The starting design is a 78-residue minibinder that sits against an HNH endonuclease from Nocardia, leaning mainly on its own second and third helices.

The target sequence is: MSTDRDRVAEVLSRIDAANARIERTGELGEQVGGGRAPSRSATFKCASADLHIATQARNQLLIDMVGDAESVPAELAAQLRMTGRHAASVLQIARTGTEQLQRHTFGFITTK

The starting design is: QYYYYQFILRLFRKLLERFGSGNNQFVEQYMEFLEEIPADFEEKMKKADGSEAEEVMKKFLKNLLQLIKLLLDEAEDD

Folding the sequences together gives this model.
């Protein structure tokens, strides 16, 4: 069984790797205007999907580690490289968010 | 009812342009999801009677407001 520290390190490493792949495409500086997104390479799209999945895993880890506590401890938010406000928003979605937003945020519905 | 739906979507699109102008990773991550919320709303509004329509609208607005809050909070992690 992985320790909580190992789980945090793994998920943050996945986020860092996905961001690095996105940056290496050179596509981040392209402007989005007029309601149309720029055309993105397959590499950019794949790395963005990996980032989304890694972000969901970080959010899953947050709600697992917070348990039934009323709020996210500042130390936990810092471990996950989140502001307290961002971590609180994720916890609020887990407990009272719509099913659509829970699926986006965690990859599954969290209120069942 | 239709005018409120179209107005809210236009406002939301303008907010998304503001988020996306300098940081394009959010655009790709959110675009598919952002199309689902309006499509689900429109489908449910077609089926709703008068009493259900208000509840469908409330859930749609809750979805958008919570998403906007999440986007703003995530953008401030740096």

Residues belong to the binder unless marked as the target's. In helix 2, E28 rests on target F44, Q29 on target H52, and the rings of Y30 and F33 on target H104. Helix 3 runs from K62 and N63, hydrogen-bonded around target T96 to Q100, past L70 on target I93, to an acidic end gathered at target H86. All structures and outcomes here are computed rather than measured, with each effect drawn from a comparison of predicted interfaces. Every mutant is made from, and judged against, the best design so far, the incumbent.

What consequence do Q25K, F26H and Q66E have for binding? Predicted binding becomes stronger, and this mutant becomes the incumbent. F26 has no steady partner, whereas the smaller, more polar H26 settles on target L51 and T55. In the preceding loop, K25 keeps target L28 and adds target N19, while E66 lies on target L101 as the glutamine does. The wider footprint plausibly helps, though no single mutation can take the credit.

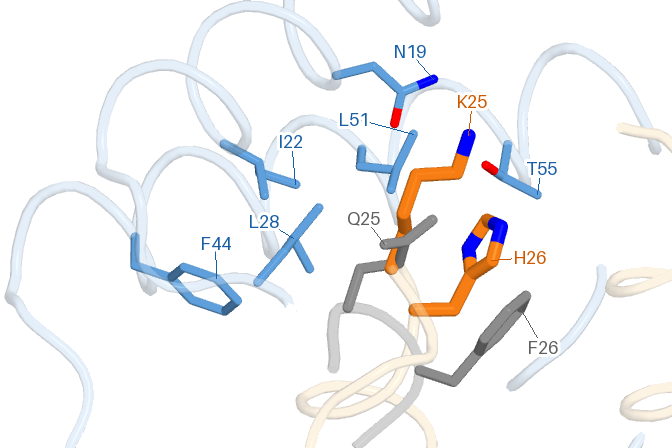
Q25K and F26H near target N19, L28, L51 and T55, with old side chains gray, new ones orange and target residues blue. Only one of the repeated predictions is pictured each time, with dashes for its possible hydrogen bonds; the text follows the consensus of the predictions, so the two can differ.

Do E36M and I37V weaken the interaction? No, the modelled interaction is essentially unaffected, and the incumbent stays. Both helix 2 residues only graze target Q100 beforehand. V37 still does, M36 finds no lasting partner, and D40 gains a hydrogen bond to target Q100. There seems to be little at this edge to lose.

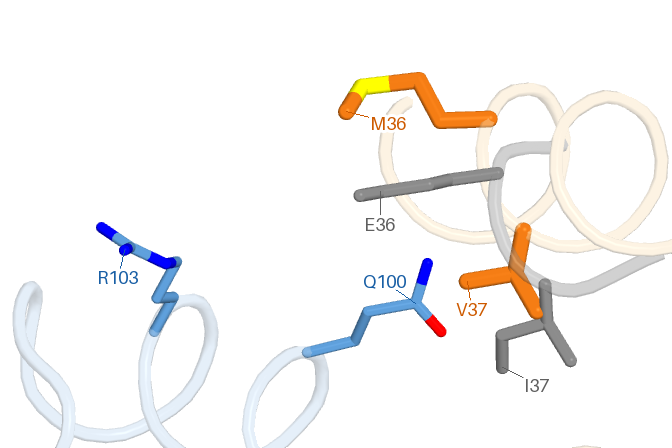
E36M and I37V beside target Q100 and R103.

Do E17Y, K62L and D77V render the binder less effective? Yes, it is predicted to be less effective, and the mutant is dropped. In the incumbent, E17 brushes target G35, K62 hydrogen-bonds to the backbone of target T96, and D77 bonds to target H86 and the backbone of target T83. Leucine and valine side chains cannot make such bonds, but the mutant has no reliable placement, so the cause remains uncertain.

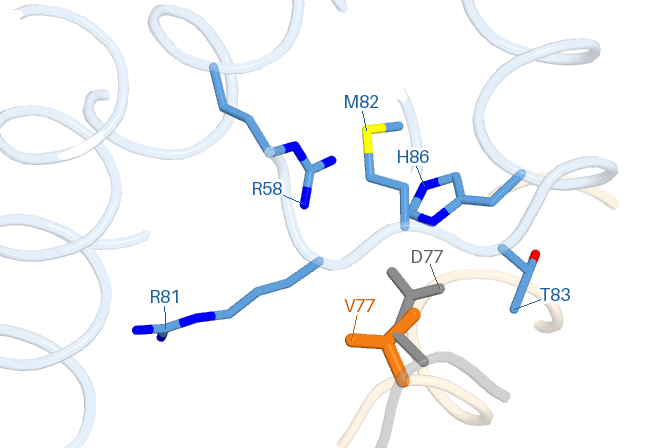
D77V with target M82, T83 and H86.

What does N63S do to binding? Computed binding becomes weaker, so N63 stays. This helix 3 asparagine hydrogen-bonds to target T98 and Q100. Serine is shorter and may be unable to hold that patch with these particular neighbors, but the mutant's pose is too uncertain to show its contacts.

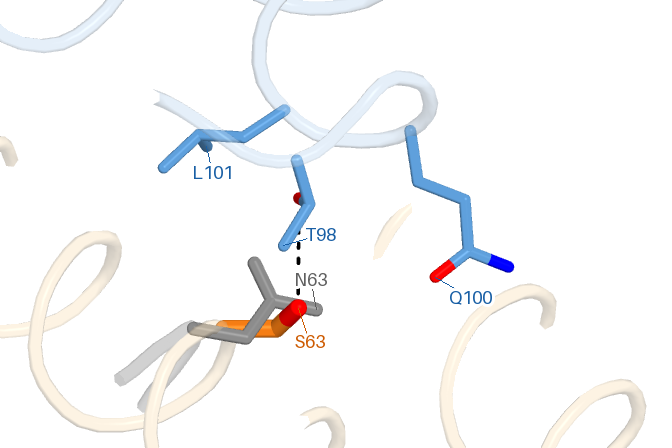
N63S with target T98, Q100 and L101.

Do F33A and D73A weaken the interaction? No, the predicted interaction tightens, and both mutations are carried forward. F33 covers target Q100, L101 and H104, of which A33 keeps only the histidine. A73 stays on target H86 but gives up the aspartate's contacts with target R85 and S89. Elsewhere, some packing by K25 and H26 is lost, but K25 hydrogen-bonds to target N19, E66 bonds to target Q92, and I37 closes on target Q100. Smaller side chains may let the helices seat better.

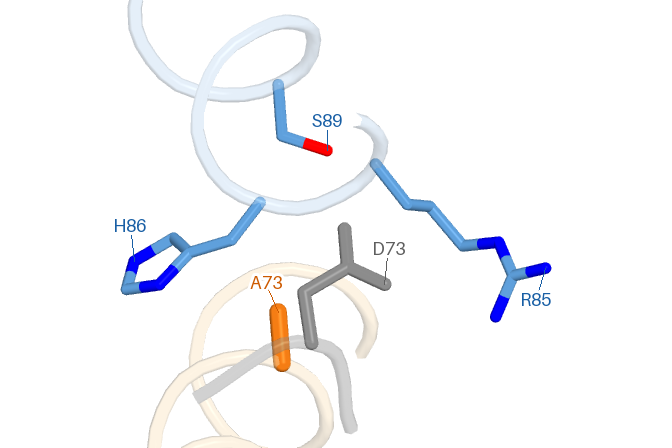
D73A beside target R85, H86 and S89.

Do Q29N, Y30T and I37H make the binder less effective? Yes, it is expected to bind less well, and the incumbent stands. N29 still meets target H52, but T30 only skims target H104, where the tyrosine packs, and H37 loses the isoleucine's hold on target Q100. The bond from E66 to target Q92 also goes. A looser fit along helix 2 is a reasonable reading.

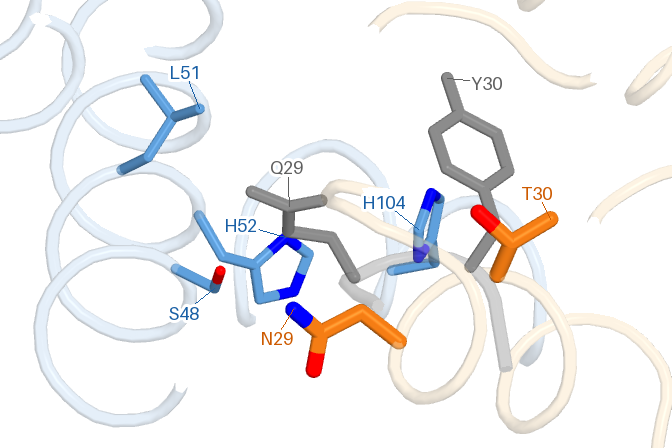
Q29N and Y30T with target S48, L51, H52 and H104.

What consequence do K25N, Q29F and E36K have for binding? Predicted binding becomes much weaker, and none is kept. K25 spans target N19, I22 and L51, while the shorter N25 retains only the leucine. F29 reaches beyond target H52 to target H104, from which Y30 comes away, perhaps crowded out by the new ring. K36 gains a bond to target Q100 through its backbone, but E66 leaves target L101.

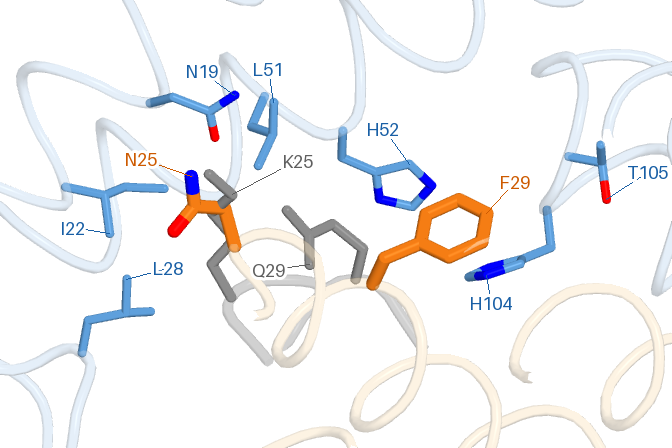
Q29F and K25N among target N19, I22, L51, H52 and H104.

Does L72K weaken the interaction? Yes, it weakens the modelled interaction, and L72 remains. Neither side chain makes steady contact with the target, so the contacts offer no explanation. The leucine may support the packing of helix 3 within the binder, a job that suits a charged lysine poorly.

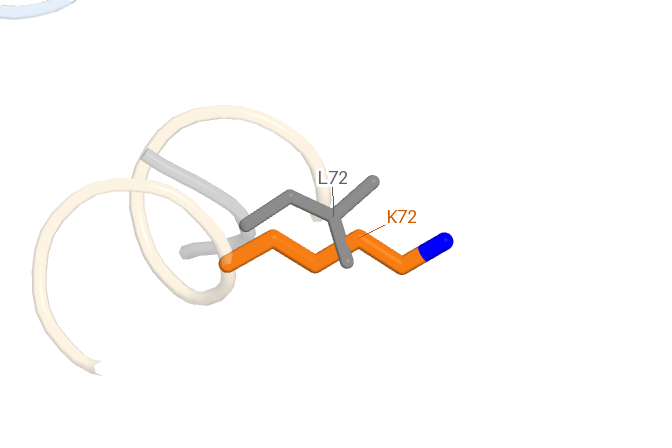
L72K, with no target residue close enough to be drawn.

Do Y30N, I37L and L71A render the binder less effective? No, it is predicted to be more effective, and this mutant takes over as incumbent. Where Y30 leans on target H104, N30 hydrogen-bonds to it, a natural pairing of amide and imidazole. L37 touches target Q100 more lightly than I37, and position 71 stays off the interface. In helix 1, R10 comes to lie on target G35 and R36 despite the like charge, while the bonds to target N19 and Q92 lapse. The new bond may help, but it is not tested alone.

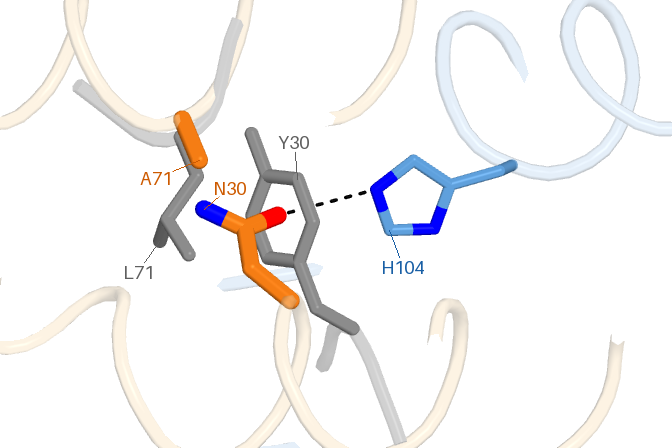
Y30N and L71A, shown with target H104.

How do R13L, L70N and D77N affect binding? Computed binding becomes far weaker, and the mutant is discarded. In the incumbent, R13 lies on target A37, L70 on target I93, and D77 hydrogen-bonds to target T83 and H86. No trustworthy pose emerges afterward. Setting a polar amide against the hydrophobic target I93 could be costly, though any of the mutations may contribute.

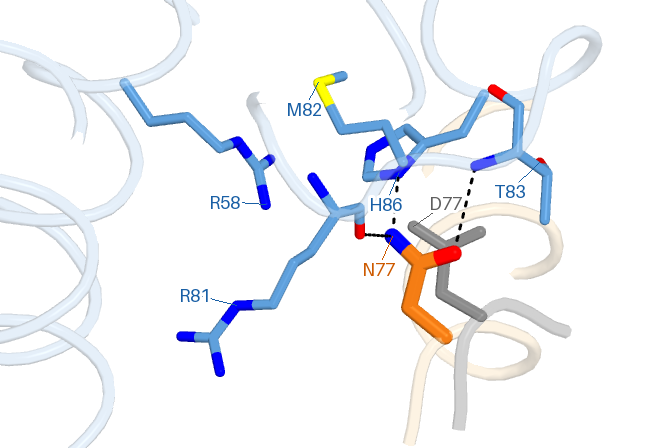
D77N with target M82, T83 and H86.

Do K14E and E74Q weaken the interaction? Yes, the predicted interaction weakens greatly, and neither is retained. K14 rests on target G35, whereas E14 hardly reaches it. Q74 meets target H86 just as E74 does, and K62 slips off target T98. The loop facing position 14 carries target R36 and R40, so an acid might seem welcome, yet no salt bridge forms. These modest contact changes do not fully explain so large a loss.

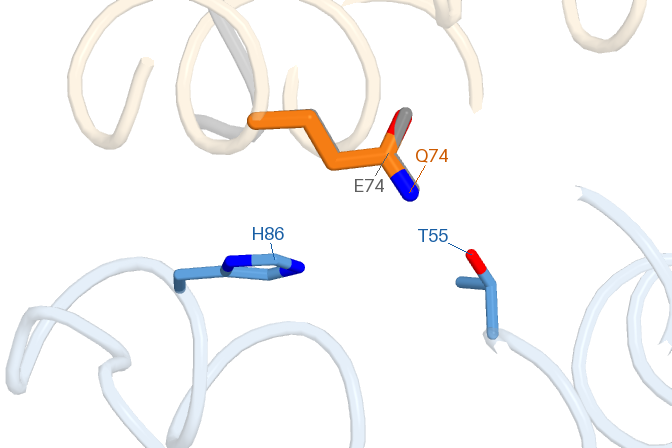
E74Q beside target T55 and H86.

Do N63I and L67Y leave the binder less effective? Yes, it is expected to be far less effective, and the incumbent holds. I63 still touches target T98 but cannot make the asparagine's hydrogen bonds to target T98 and Q100. Y67 keeps the leucine's contact with target L101 and extends to target H104, while R10 leaves its target loop. Lost polar pairing together with added bulk may spoil the fit of helix 3.

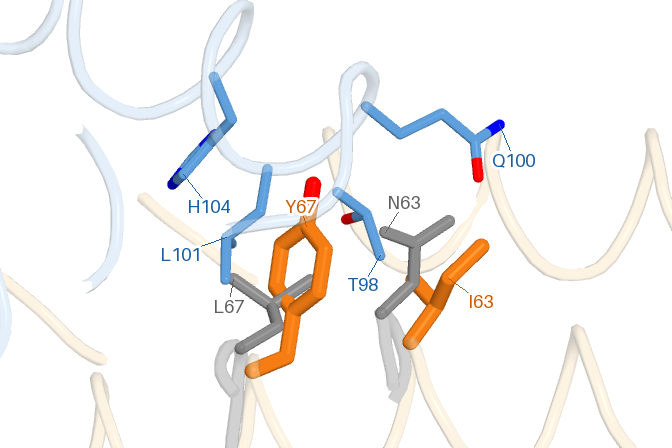
N63I and L67Y with target T98, Q100, L101 and H104.

What consequence do G22L, Q29K and D77S have for binding? Essentially none; predicted binding is about the same, and the incumbent stays. L22 loses the glycine's faint touch on target L28, which N23 now engages. K29 gives up a hydrogen bond to target H52 but lies along target L51 and H52. S77 preserves bonds to target H86 and the backbone of target T83, suggesting that a hydroxyl can stand in for the carboxylate. R10 again lets go of the target, here without a net penalty.

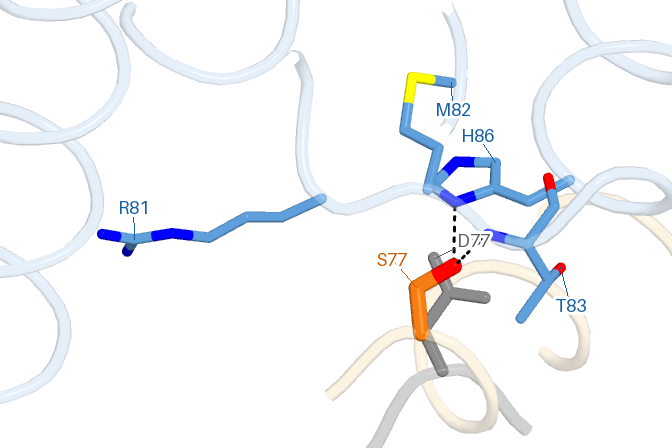
D77S with target R81, M82, T83 and H86.

Do R10K, K14E and A73G weaken the interaction? Yes, the modelled interaction is much weaker, and the mutant is set aside. R10 and K14 both lie on target G35, but neither replacement holds a contact, and R13 also leaves target A37. G73, lacking alanine's methyl group, scarcely touches target H86 and may destabilize helix 3. K14E now appears in two large losses, which casts suspicion on it without isolating it.

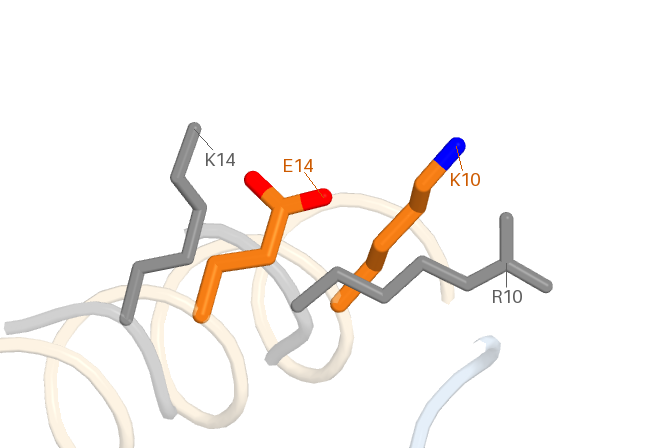
R10K and K14E, with the old binder laid onto the new pose and no target residue near enough to draw.

Does N63S, made in the present incumbent, render the binder less effective? No, it is predicted to be more effective, and the mutation is kept. S63 retains the hydrogen bond to target T98 and loses the one to target Q100. L37 now settles on target Q100, and E66 meets target G97 and bonds to the backbone of target T98, as if the smaller residue lets its neighbors approach. The same mutation loses before the changes at positions 30, 33, 37, 71 and 73, so its value depends on the background.

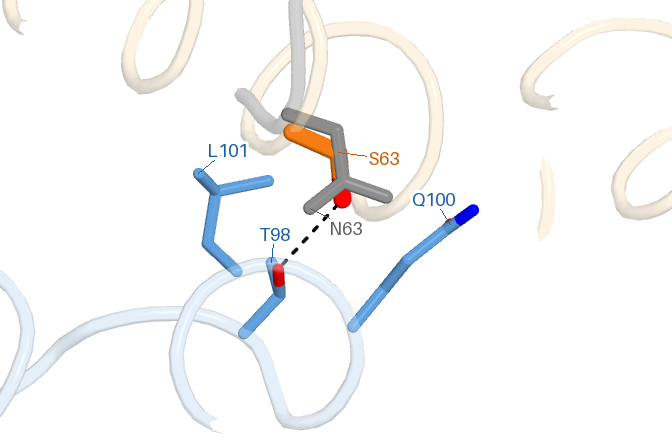
N63S beside target T98, Q100 and L101.

What do G20I, K69E and E74Q do to binding? Computed binding becomes weaker, and the incumbent remains. K69 only brushes target S89, whereas E69 forms a salt bridge with target R85. Q74 stays on target H86, position 20 has no steady contact either way, and R10 disengages. The salt bridge may be outweighed by removing the charge at 74, or by replacing a flexible glycine at the end of helix 1.

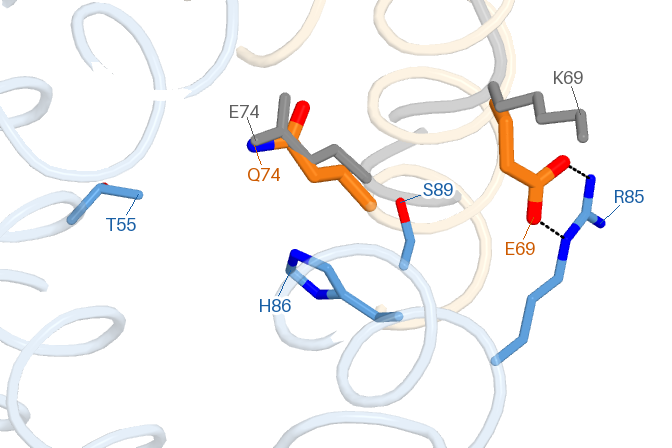
E74Q and K69E with target T55, R85, H86 and S89.

Do G20I, L61I and L72K weaken the interaction? Yes, the predicted interaction weakens sharply, and all are dropped. None of these positions holds the target before or after, although R10 loses its contacts and D40 gains a bond to target Q100. An indirect effect on the binder's shape seems likely, in keeping with the loss from L72K alone.

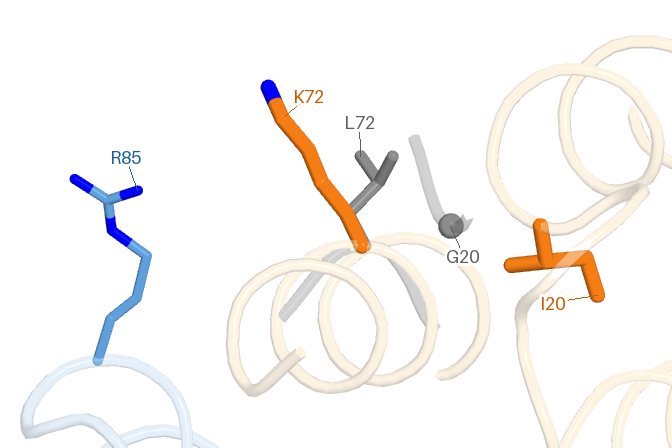
L72K and G20I, shown with target R85.

Do E28K, Q29N and D77E make the binder less effective? Yes, it is expected to be much less effective, and the incumbent is unchanged. E28 forms a salt bridge with target R40 and rests on target F44, whereas K28 confronts that arginine with a like charge. The shorter N29 loses the glutamine's hydrogen bonds to target S48 and H52, and R10 comes away too. E77 keeps bonds to target T83 and H86, so the damage probably lies in helix 2.

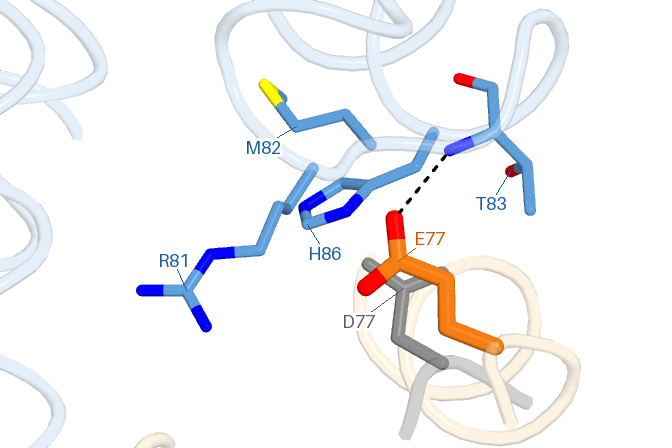
D77E with target R81, M82, T83 and H86.

What consequence do H26Y, S63L and D77I have for binding? Very little; predicted binding is about the same, and the incumbent stays. Y26 trades target L51 and T55 for a hydrogen bond to target H104. L63 replaces the serine's bond with packing on target T98, Q100 and L101, and I77 loses the aspartate's contacts. The pose shifts, with E17, G20 and S21 making new bonds to the target loop spanning Q31 to R40. A different seating apparently offsets the losses.

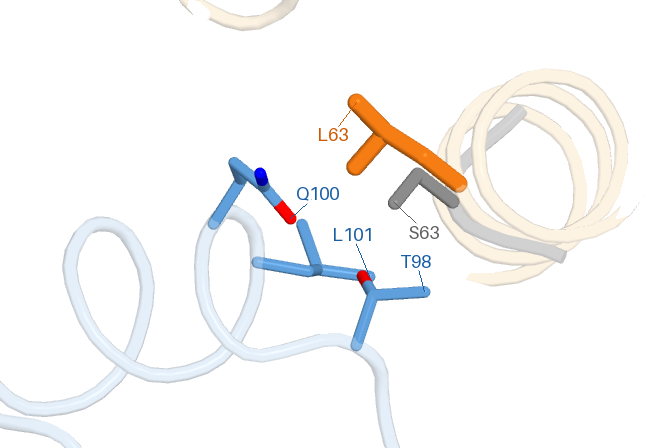
S63L with target T98, Q100 and L101.

The best design overall carries Q25K, F26H, Y30N, F33A, I37L, N63S, Q66E, L71A and D73A. It is predicted to bind far better than the starting design, with a confidently modelled interface.

Its sequence is: QYYYYQFILRLFRKLLERFGSGNNKHVEQNMEALEELPADFEEKMKKADGSEAEEVMKKFLKSLLELIKLALAEAEDD

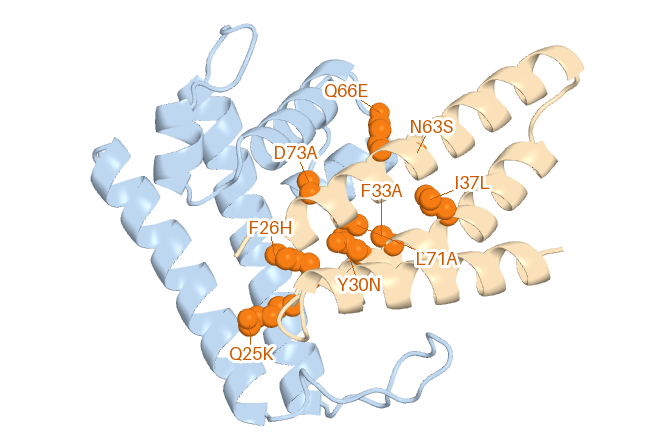
The whole final complex, with the target pale blue, the binder pale orange and side chains that differ from the start as orange spheres.

Against this target, the predictions favor mostly polar side chains in and just before helix 2. These include a long lysine at 25 reaching target E23, histidine at 26 on target L51 and T55, an acid at 28 for target R40, glutamine at 29 for target S48 and H52, and asparagine at 30 for target H104. Along helix 3 they favor hydrogen bonds from K62, S63 and E66 to the target's T96 to T98 stretch, and leucines at 67 and 70 on target L101 and I93. At the tail, E76 pairs with target R85, and in this pose a short hydrogen-bonding residue at 77 suits target T83 and H86. Alanines at 33 and 73 do well together, and R10, R13 and K14 lie along the target's G34 to A37 loop.

The predictions disfavor lysine at 72, even though that position makes no steady contact. Less certainly, since these mutations come in groups, they disfavor charge reversal at 14 or 28, asparagine at 25, 29 or 70, bulk at 20 or 67, and glutamine at 74. They favor serine at 63 only in the later background, so a mutation that loses once can be worth revisiting when the design around it changes.